A surface that mixes lysines and arginines with leucines and aromatic rings poses two chemical demands at once. A binder has to cover the nonpolar groups while leaving the charges either paired or in water. Here that surface belonged to Protein LURP-one-related 7 from Arabidopsis thaliana, and the binder was a nanobody. All structures and binding outcomes below were computed, and none was measured.

Target sequence: MADSETPYHPDPEDLRRIPVDLFASKKLPGLSSGDLGFADSSEHLVFILRKSSSSLKSLLDSSGVPLFSISRLHNGVWELHKGDVEKRKDLVLTVKRTSKRFSKTESEVSFAGESSENLVIKGVPFQKSCTIYSQDSIVAQTSLMYKLRQIYVGRSKFRLTIFPGSIDHSLVVAMVAIFLQG

Starting nanobody: ELQLVESGGGLVQAGGSLTVSCAASGFTFDSYAMGWSRQAPGKERELVAGITSGGSTWYADTVKGRFTISRDNAKNTLYLQMNSLKPEDTAMYYCAAERLFGEWSDYDYWGQGTQVTVSG

Co-folded model of the target and the binder:
């Protein structure tokens, strides 16, 4: 079907112009116990979040190869590094909570080497609610689990919609994972 | 294994205050999101408050401004300070733990509950 419908296969540029949905769940085909998986609409794993300790996590690709390590510093700031926990490479970004009032939390993302490209994350971490902003634009947003359960066989926890833009999807997933934990 | 034991429930007059506690054992407490739910007779269980491993809190609208959730990771203890209590707060209060994210539908562990009764 897909190969026989050439007009249906849009250019890479067209794919970058439409939102991408990832569905987060603890129970997906091929997912190890204790992991959180991010899958496409066909339930194919795209990213895996794996906990190493209370302050250390890994974001993996669908094959289990480490993409980033996520660590929480004693001062509550989170760091994202390339590579796994034992072979961490360059610092990519930091996430720092800037406001907390009752259920609402705000955090700021600072990219290494460029202070002018900060992002803001707002939401209610406990409820899997967050929206990532780049100035006036929405980069990504989570949706309520109830709607996701109606779409999937009761195993997805939330939907993450990533809007077209220049930010790598793996970075978006990492930022969401950090914000919803802290 | 992981155990959650609630305590501190009791009888209190409307307008009063009460703190319930949850002692946790058998796991790395600070790596879990924790929460309180309650169930009144004849009613569905409802989430009242939650706290992530990083300390971000959430409250149901029915308790916002009156209840405060907190955690002491050194003592492996979760707290719910309840102020300005109303008769409709009468319920069995349950502690819960969730490994990665605080979502009640996927709770890994539950306590047996502590009764809070608000008279008047």
């Amino acid at each position: 079907m897909a190969d026989s419908e050439t007009p249906y296969h849009p250019d890479p540029e067209d794919l970058r112009r439409i939102p991408v949905d990832l569905f987060a769940s603890k129970k997906l085909p091929g997912l190890s116990s204790g992991d959180l998986g991010f899958a496409d609409s066909s339930e194919h794993l795209v990213f895996i979040l794996r906990k190493s300790s209370s302050s250390l996590k890994s974001l993996l690709d669908s094959s289990g190869v480490p993409l980033f390590s996520i660590s929480r510093l004693h001062n509550g700031v989170w760091e994202l590094h390339k590579g796994d926990v034992e072979k961490r490479k360059d610092l990519v970004l930091t996430v720092k909570r800037t406001s907390k009032r009752f259920s609402k939390t705000e955090s700021e993302v600072s990219f290494a080497g460029e202070s002018s490209e900060n992002l803001v994350i707002k939401g209610v971490p406990f409820q899997k609610s967050c929206t990532i902003y780049s100035q006036d634009s929405i980069v990504a947003q989570t949706s309520l689990m109830y709607k996701l359960r109606q779409i999937y066989v009761g195993r997805s926890k939330f939907r993450l919609t990533i809007f077209p833009g220049s930010i790598d999807h793996s970075l978006v997933v990492a930022m969401v994972a950090i914000f919803l934990q802290g | 294994e992981l155990q959650l034991v609630e305590s501190g429930g009791g009888l209190v007059q409307a307008g009063g205050s009460l703190t319930v506690s949850c002692a946790a054992s058998g796991f790395t407490f600070d790596s879990y999101a924790m929460g309180w739910s309650r169930q009144a007779p004849g009613k569905e269980r409802e989430l009242v408050a939650g706290i992530t491993s990083g300390g971000s809190t959430w409250y149901a609208d029915t308790v916002k401004g009156r209840f405060t959730i907190s955690r002491d990771n050194a003592k492996n203890t979760l707290y719910l300070q309840m102020n300005s209590l109303k008769p409709e707060d009468t319920a069995m209060y349950y502690c819960a733990a969730e490994r990665l994210f605080g979502e009640w539908s996927d709770y890994d562990y539950w306590g047996q509950g502590t009764q809070v009764t608000v008279s008047g």

Numbering is sequential along each chain, not by an antibody scheme, and residues belong to the nanobody unless assigned to the target. Each variant was made from and compared with the working design, the best one so far.

## Variant 1: two CDR2 positions

S53E + W58Y left computed binding about the same. E53 added a salt bridge to target K51, while the smaller ring at 58 kept target F126 and Q127 but lost target S103 and V124. Gain and loss may have cancelled, and the starting nanobody remained the working design.

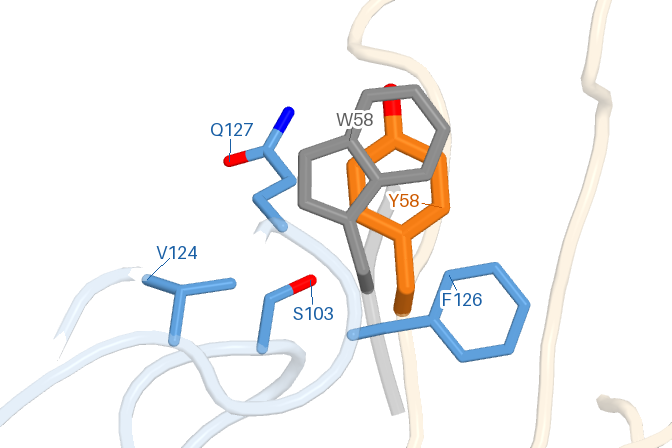
W58->Y beside target S103, V124, F126 and Q127, with the old side chain gray, the new one orange and target residues blue. Throughout, dashed lines are the polar contacts of just the one model drawn; only those that persist from model to model count as bonds in the text.

## Variant 2: valine in CDR3

With F101->V, the nanobody was predicted to bind far worse. The phenylalanine had nestled among target L36, L49, K128, A177, L180 and Q181, a largely nonpolar patch. Valine is probably too short to fill that space, although the variant could not be placed reliably enough to read its contacts.

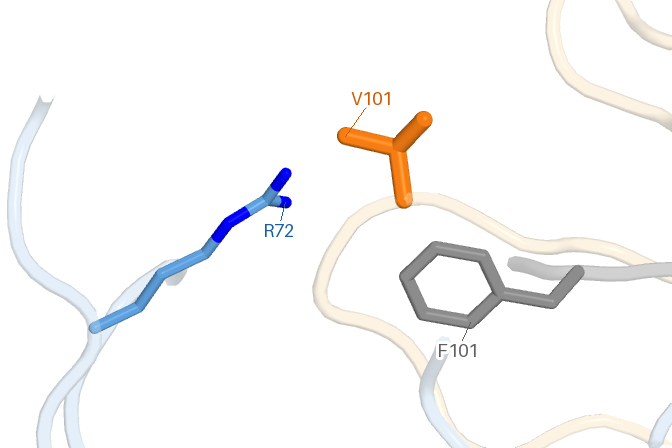
F101->V with target R72, the old binder overlaid on the new pose.

## Variant 3: two aromatic exchanges

Computed binding went up with W58->Y + Y107->F. In CDR2, Y58 again kept target F126 and Q127. In CDR3, position 107 had lacked a stable partner, but now also lay against target F126. Removing the hydroxyl may have suited that nonpolar ring, though neither mutation was tested alone. Both entered the working design.

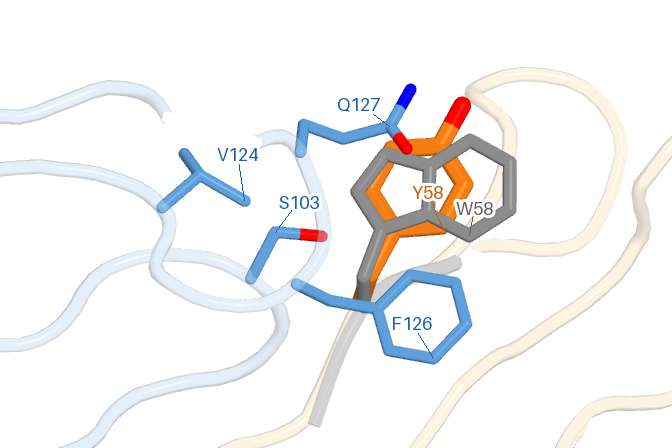
W58->Y with target S103, V124, F126 and Q127.

## Variant 4: acids in CDR1 and CDR3

S31->D + E98->D + R99->E was predicted to bind worse. All three positions had only grazed the target, and all now formed salt bridges: D31 and E99 with target K51, and D98 with target K26. These contacts do not explain the decline. One possibility is that two acids sharing a lysine could not repay the cost of shedding water.

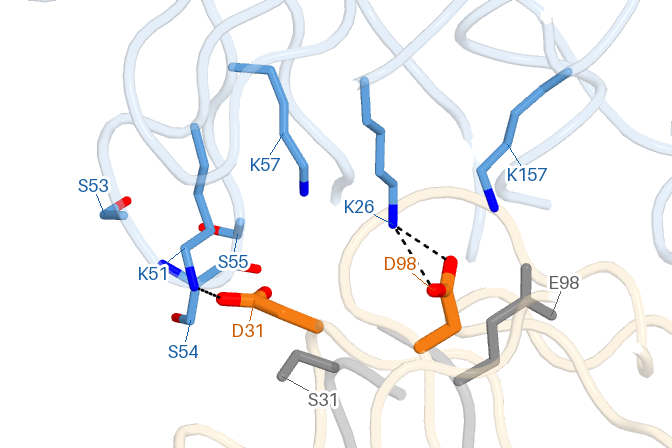
S31->D + E98->D, with target residues including K26, K51 and S54.

## Variant 5: neighbors in CDR3

R99->Q + L100->W raised computed binding. R99 had merely brushed target K26, whereas Q99 rested on target K51 and hydrogen-bonded to it through its own backbone. L100 had also made little contact, but W100 spread across target L36, L49, R50 and K51 and hydrogen-bonded to the backbone of target G34.

Tryptophan offers both a broad face and a hydrogen-bond donor, and removing arginine may have eased repulsion from nearby lysines. Either could have contributed, and both were carried forward despite some lost CDR2 hydrogen bonds.

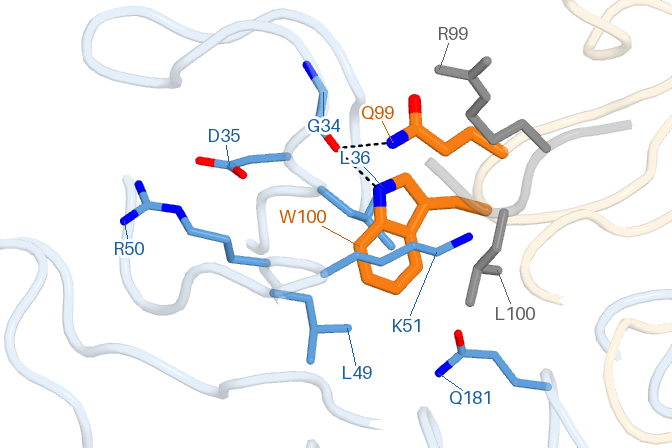
R99->Q + L100->W, with target residues including G34, L36, L49 and K51.

## Variant 6: tyrosine in CDR3

E103->Y made little difference to computed binding. The glutamate had touched target S156, while the tyrosine lay against target F126 and used its backbone to hydrogen-bond with target F126 and K128. This appeared to be an even trade, and E103 stayed.

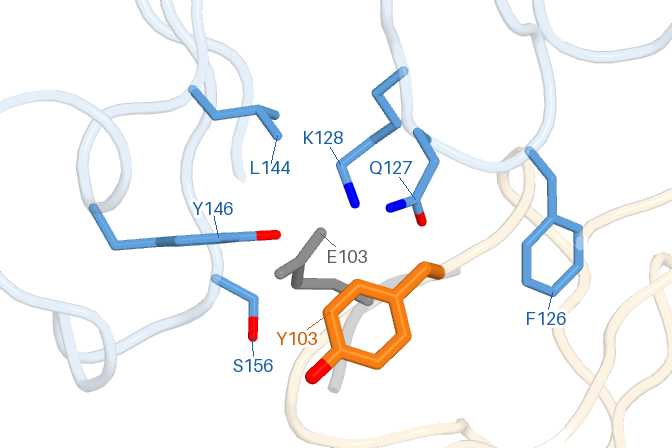
E103->Y, with target residues including F126, K128 and S156.

## Variant 7: positions 31, 99 and 100

Computed binding fell sharply with S31->D + Q99->P + W100->Y. D31 formed a salt bridge to target K51, but proline, which has no backbone NH and restricts loop shape, lost the hold of Q99 on that lysine. Y100 reached target K51, K57 and Q181, giving up the tryptophan's contacts with target G34, L36 and L49. The CDR3 losses were plausible causes, but their shares could not be separated.

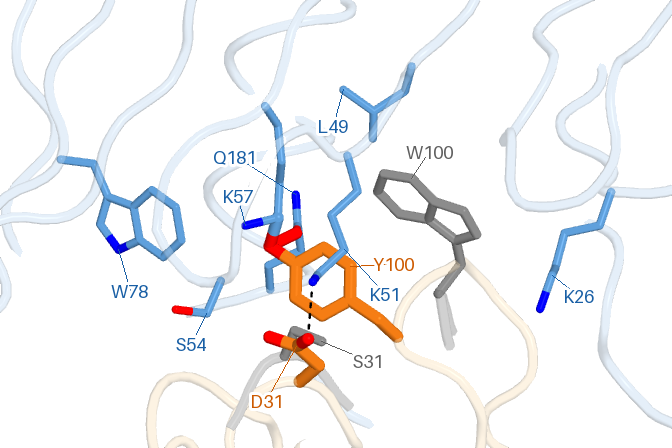
S31->D + W100->Y, with target residues including L49, K51, K57 and Q181.

## Variant 8: moving the tryptophan

The nanobody carrying W100->L + F101->W was predicted to bind worse. Of the former partners of W100, leucine retained only target L36. W101 occupied much the same patch as phenylalanine had, suggesting that a larger ring there could not make up for a smaller neighbor.

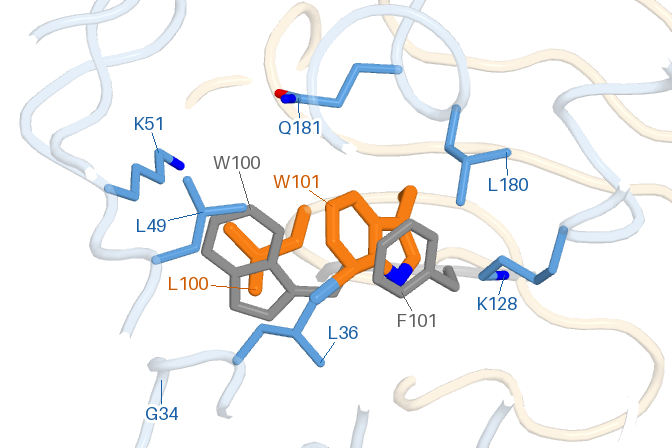
W100->L + F101->W, with target residues including G34, L36, L49 and K128.

## Variant 9: positions 53 and 104

S53->E + W104->L was predicted to bind better. In CDR2, serine had hydrogen-bonded with target R72 and Q181. The longer glutamate kept a backbone link to the latter, formed a salt bridge to target K57 and leaned on target W78. In CDR3, L104 met target Q127 and L144, where tryptophan had made no lasting contact.

Both joined the working design. S53->E had also been part of the neutral first variant, so its own contribution remained uncertain.

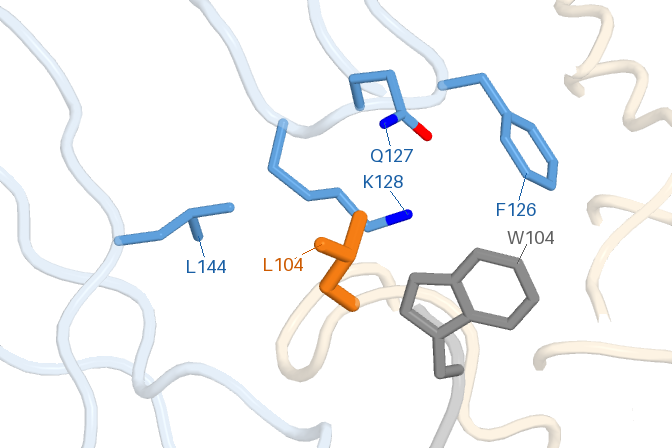
W104->L with target F126, Q127, K128 and L144, the old binder overlaid on the new pose.

## Variant 10: three smaller residues

Y58->N + Q99->T + F101->G lowered computed binding. N58 preserved contact with target F126 and Q127, while T99 exchanged hydrogen bonds to target G34 and K51 for contact with target K57. G101 offered only a backbone hydrogen bond to target K128 in place of the ring's extensive packing. That loss probably mattered, given the earlier result with valine.

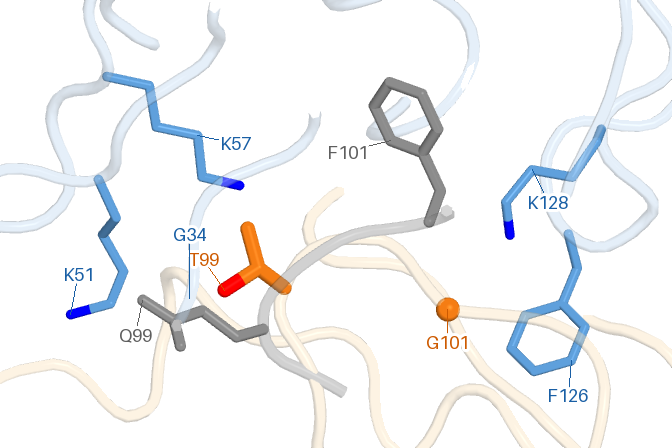
Q99->T + F101->G with target G34, K51, K57, F126 and K128, the old binder overlaid on the new pose.

## Variant 11: positions 98 and 105

With E98->D + S105->Y, computed binding went up. The shorter acid switched its salt bridge from target K128 to target K26. S105 had skimmed target Q127, and Y105 found no consistent partner. Nearby, G102 and E103 gained hydrogen bonds to target K128 and S156, respectively, so CDR3 may have settled differently as a whole. The working design took both mutations.

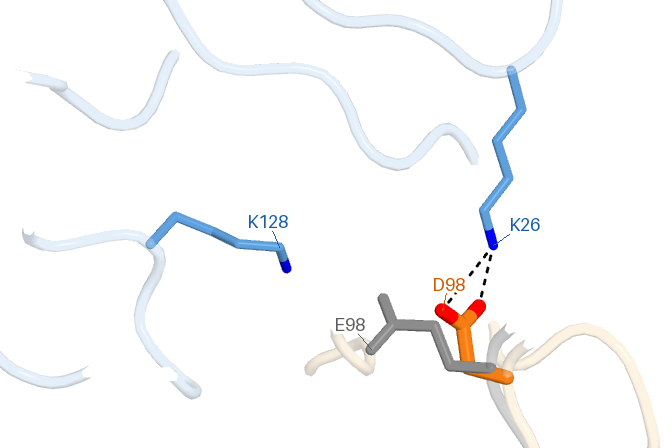
E98->D with target K26 and K128.

## Variant 12: CDR1 charges and a reversion

F27->R + S31->D + Y105->S was predicted to bind slightly worse. Positions 27 and 105 had no stable target contacts before or after. D31 replaced the serine's side-chain hydrogen bond to target K51 with a salt bridge. Elsewhere, T57 lost its bond to target S103 and F101 its contact with target K128, which may have offset the new ion pair.

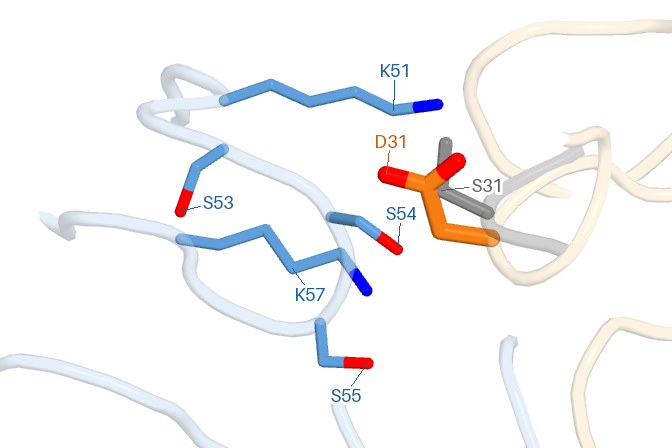
S31->D, with target residues including K51, S54 and K57.

## Variant 13: histidine in CDR1

Computed binding was essentially unchanged by S31->H. Histidine kept the backbone hydrogen bond to target K51, but traded the serine's other contacts, with target K51 and S54, for packing and a hydrogen bond at target S55. The two arrangements seemed comparable, and S31 stayed.

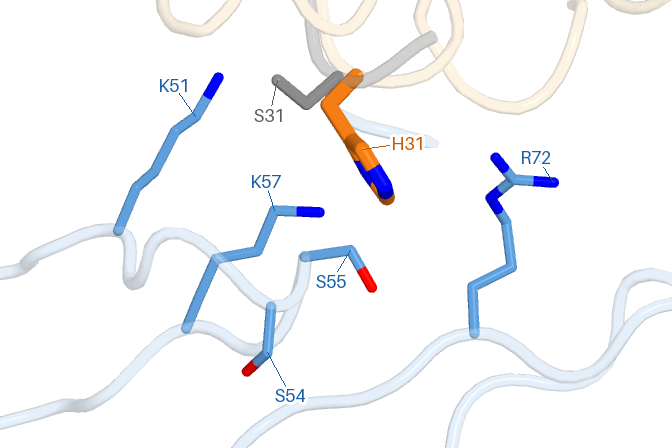
S31->H, with target residues including K51, S54 and S55.

## Variant 14: aspartate in CDR1

On its own, S31->D brought computed binding down slightly. Aspartate kept the backbone bond to target K51 and shifted from target S54 to target S55, losing the serine's side-chain hydrogen bond without forming a salt bridge. A nearby lysine was apparently not enough to reward an acid here.

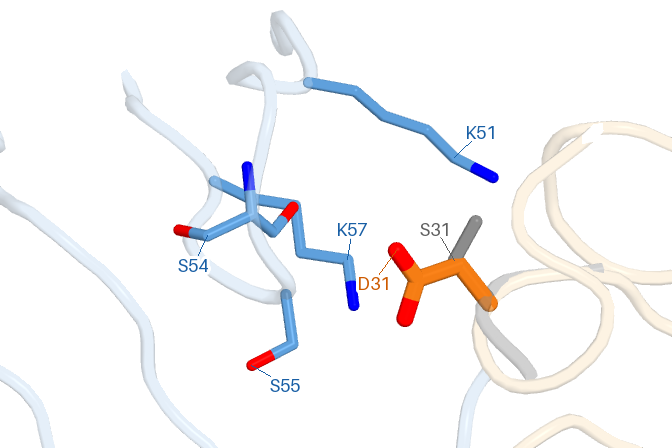
S31->D with target K51, S54, S55 and K57.

## The resulting design

Variant 11 was the best overall and was predicted to bind far better than the start. It carried S53->E + W58->Y + E98->D + R99->Q + L100->W + W104->L + S105->Y + Y107->F.

Final nanobody: ELQLVESGGGLVQAGGSLTVSCAASGFTFDSYAMGWSRQAPGKERELVAGITEGGSTYYADTVKGRFTISRDNAKNTLYLQMNSLKPEDTAMYYCAADQWFGELYDFDYWGQGTQVTVSG

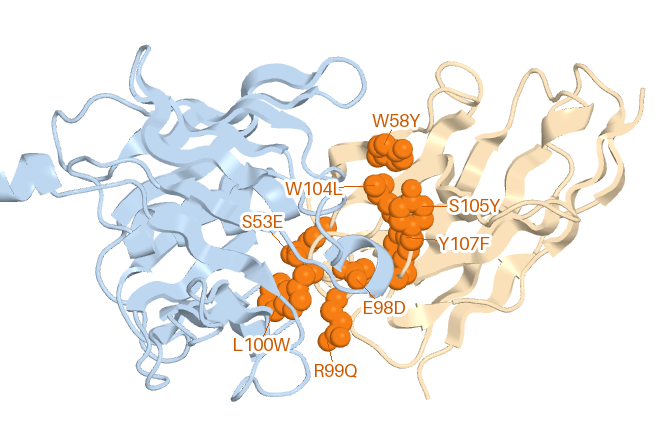
The final complex, with the target pale blue, the nanobody pale orange and side chains that differ from the start as orange spheres.

## What the predictions favored

The predictions favored two large aromatic side chains in CDR3: W100 across target L36 and L49 through K51, and F101 against target L36, F158, A177, L180 and Q181. Y58 and F107 formed another aromatic cluster around target F126.

Acids featured where they met particular partners, E53 with target K57 and R72, and D98, E103 and D108 with target K26. Near target K51, the preference was for largely uncharged polar residues, with serine or histidine at 31 and glutamine at 99. Backbone hydrogen bonds from CDR2 also supported the modelled interface.

The results argued against shrinking positions 100 or 101, and against adding acids merely because lysines lay nearby. Every variant containing D31 was predicted to bind at least slightly worse, even when it formed a salt bridge.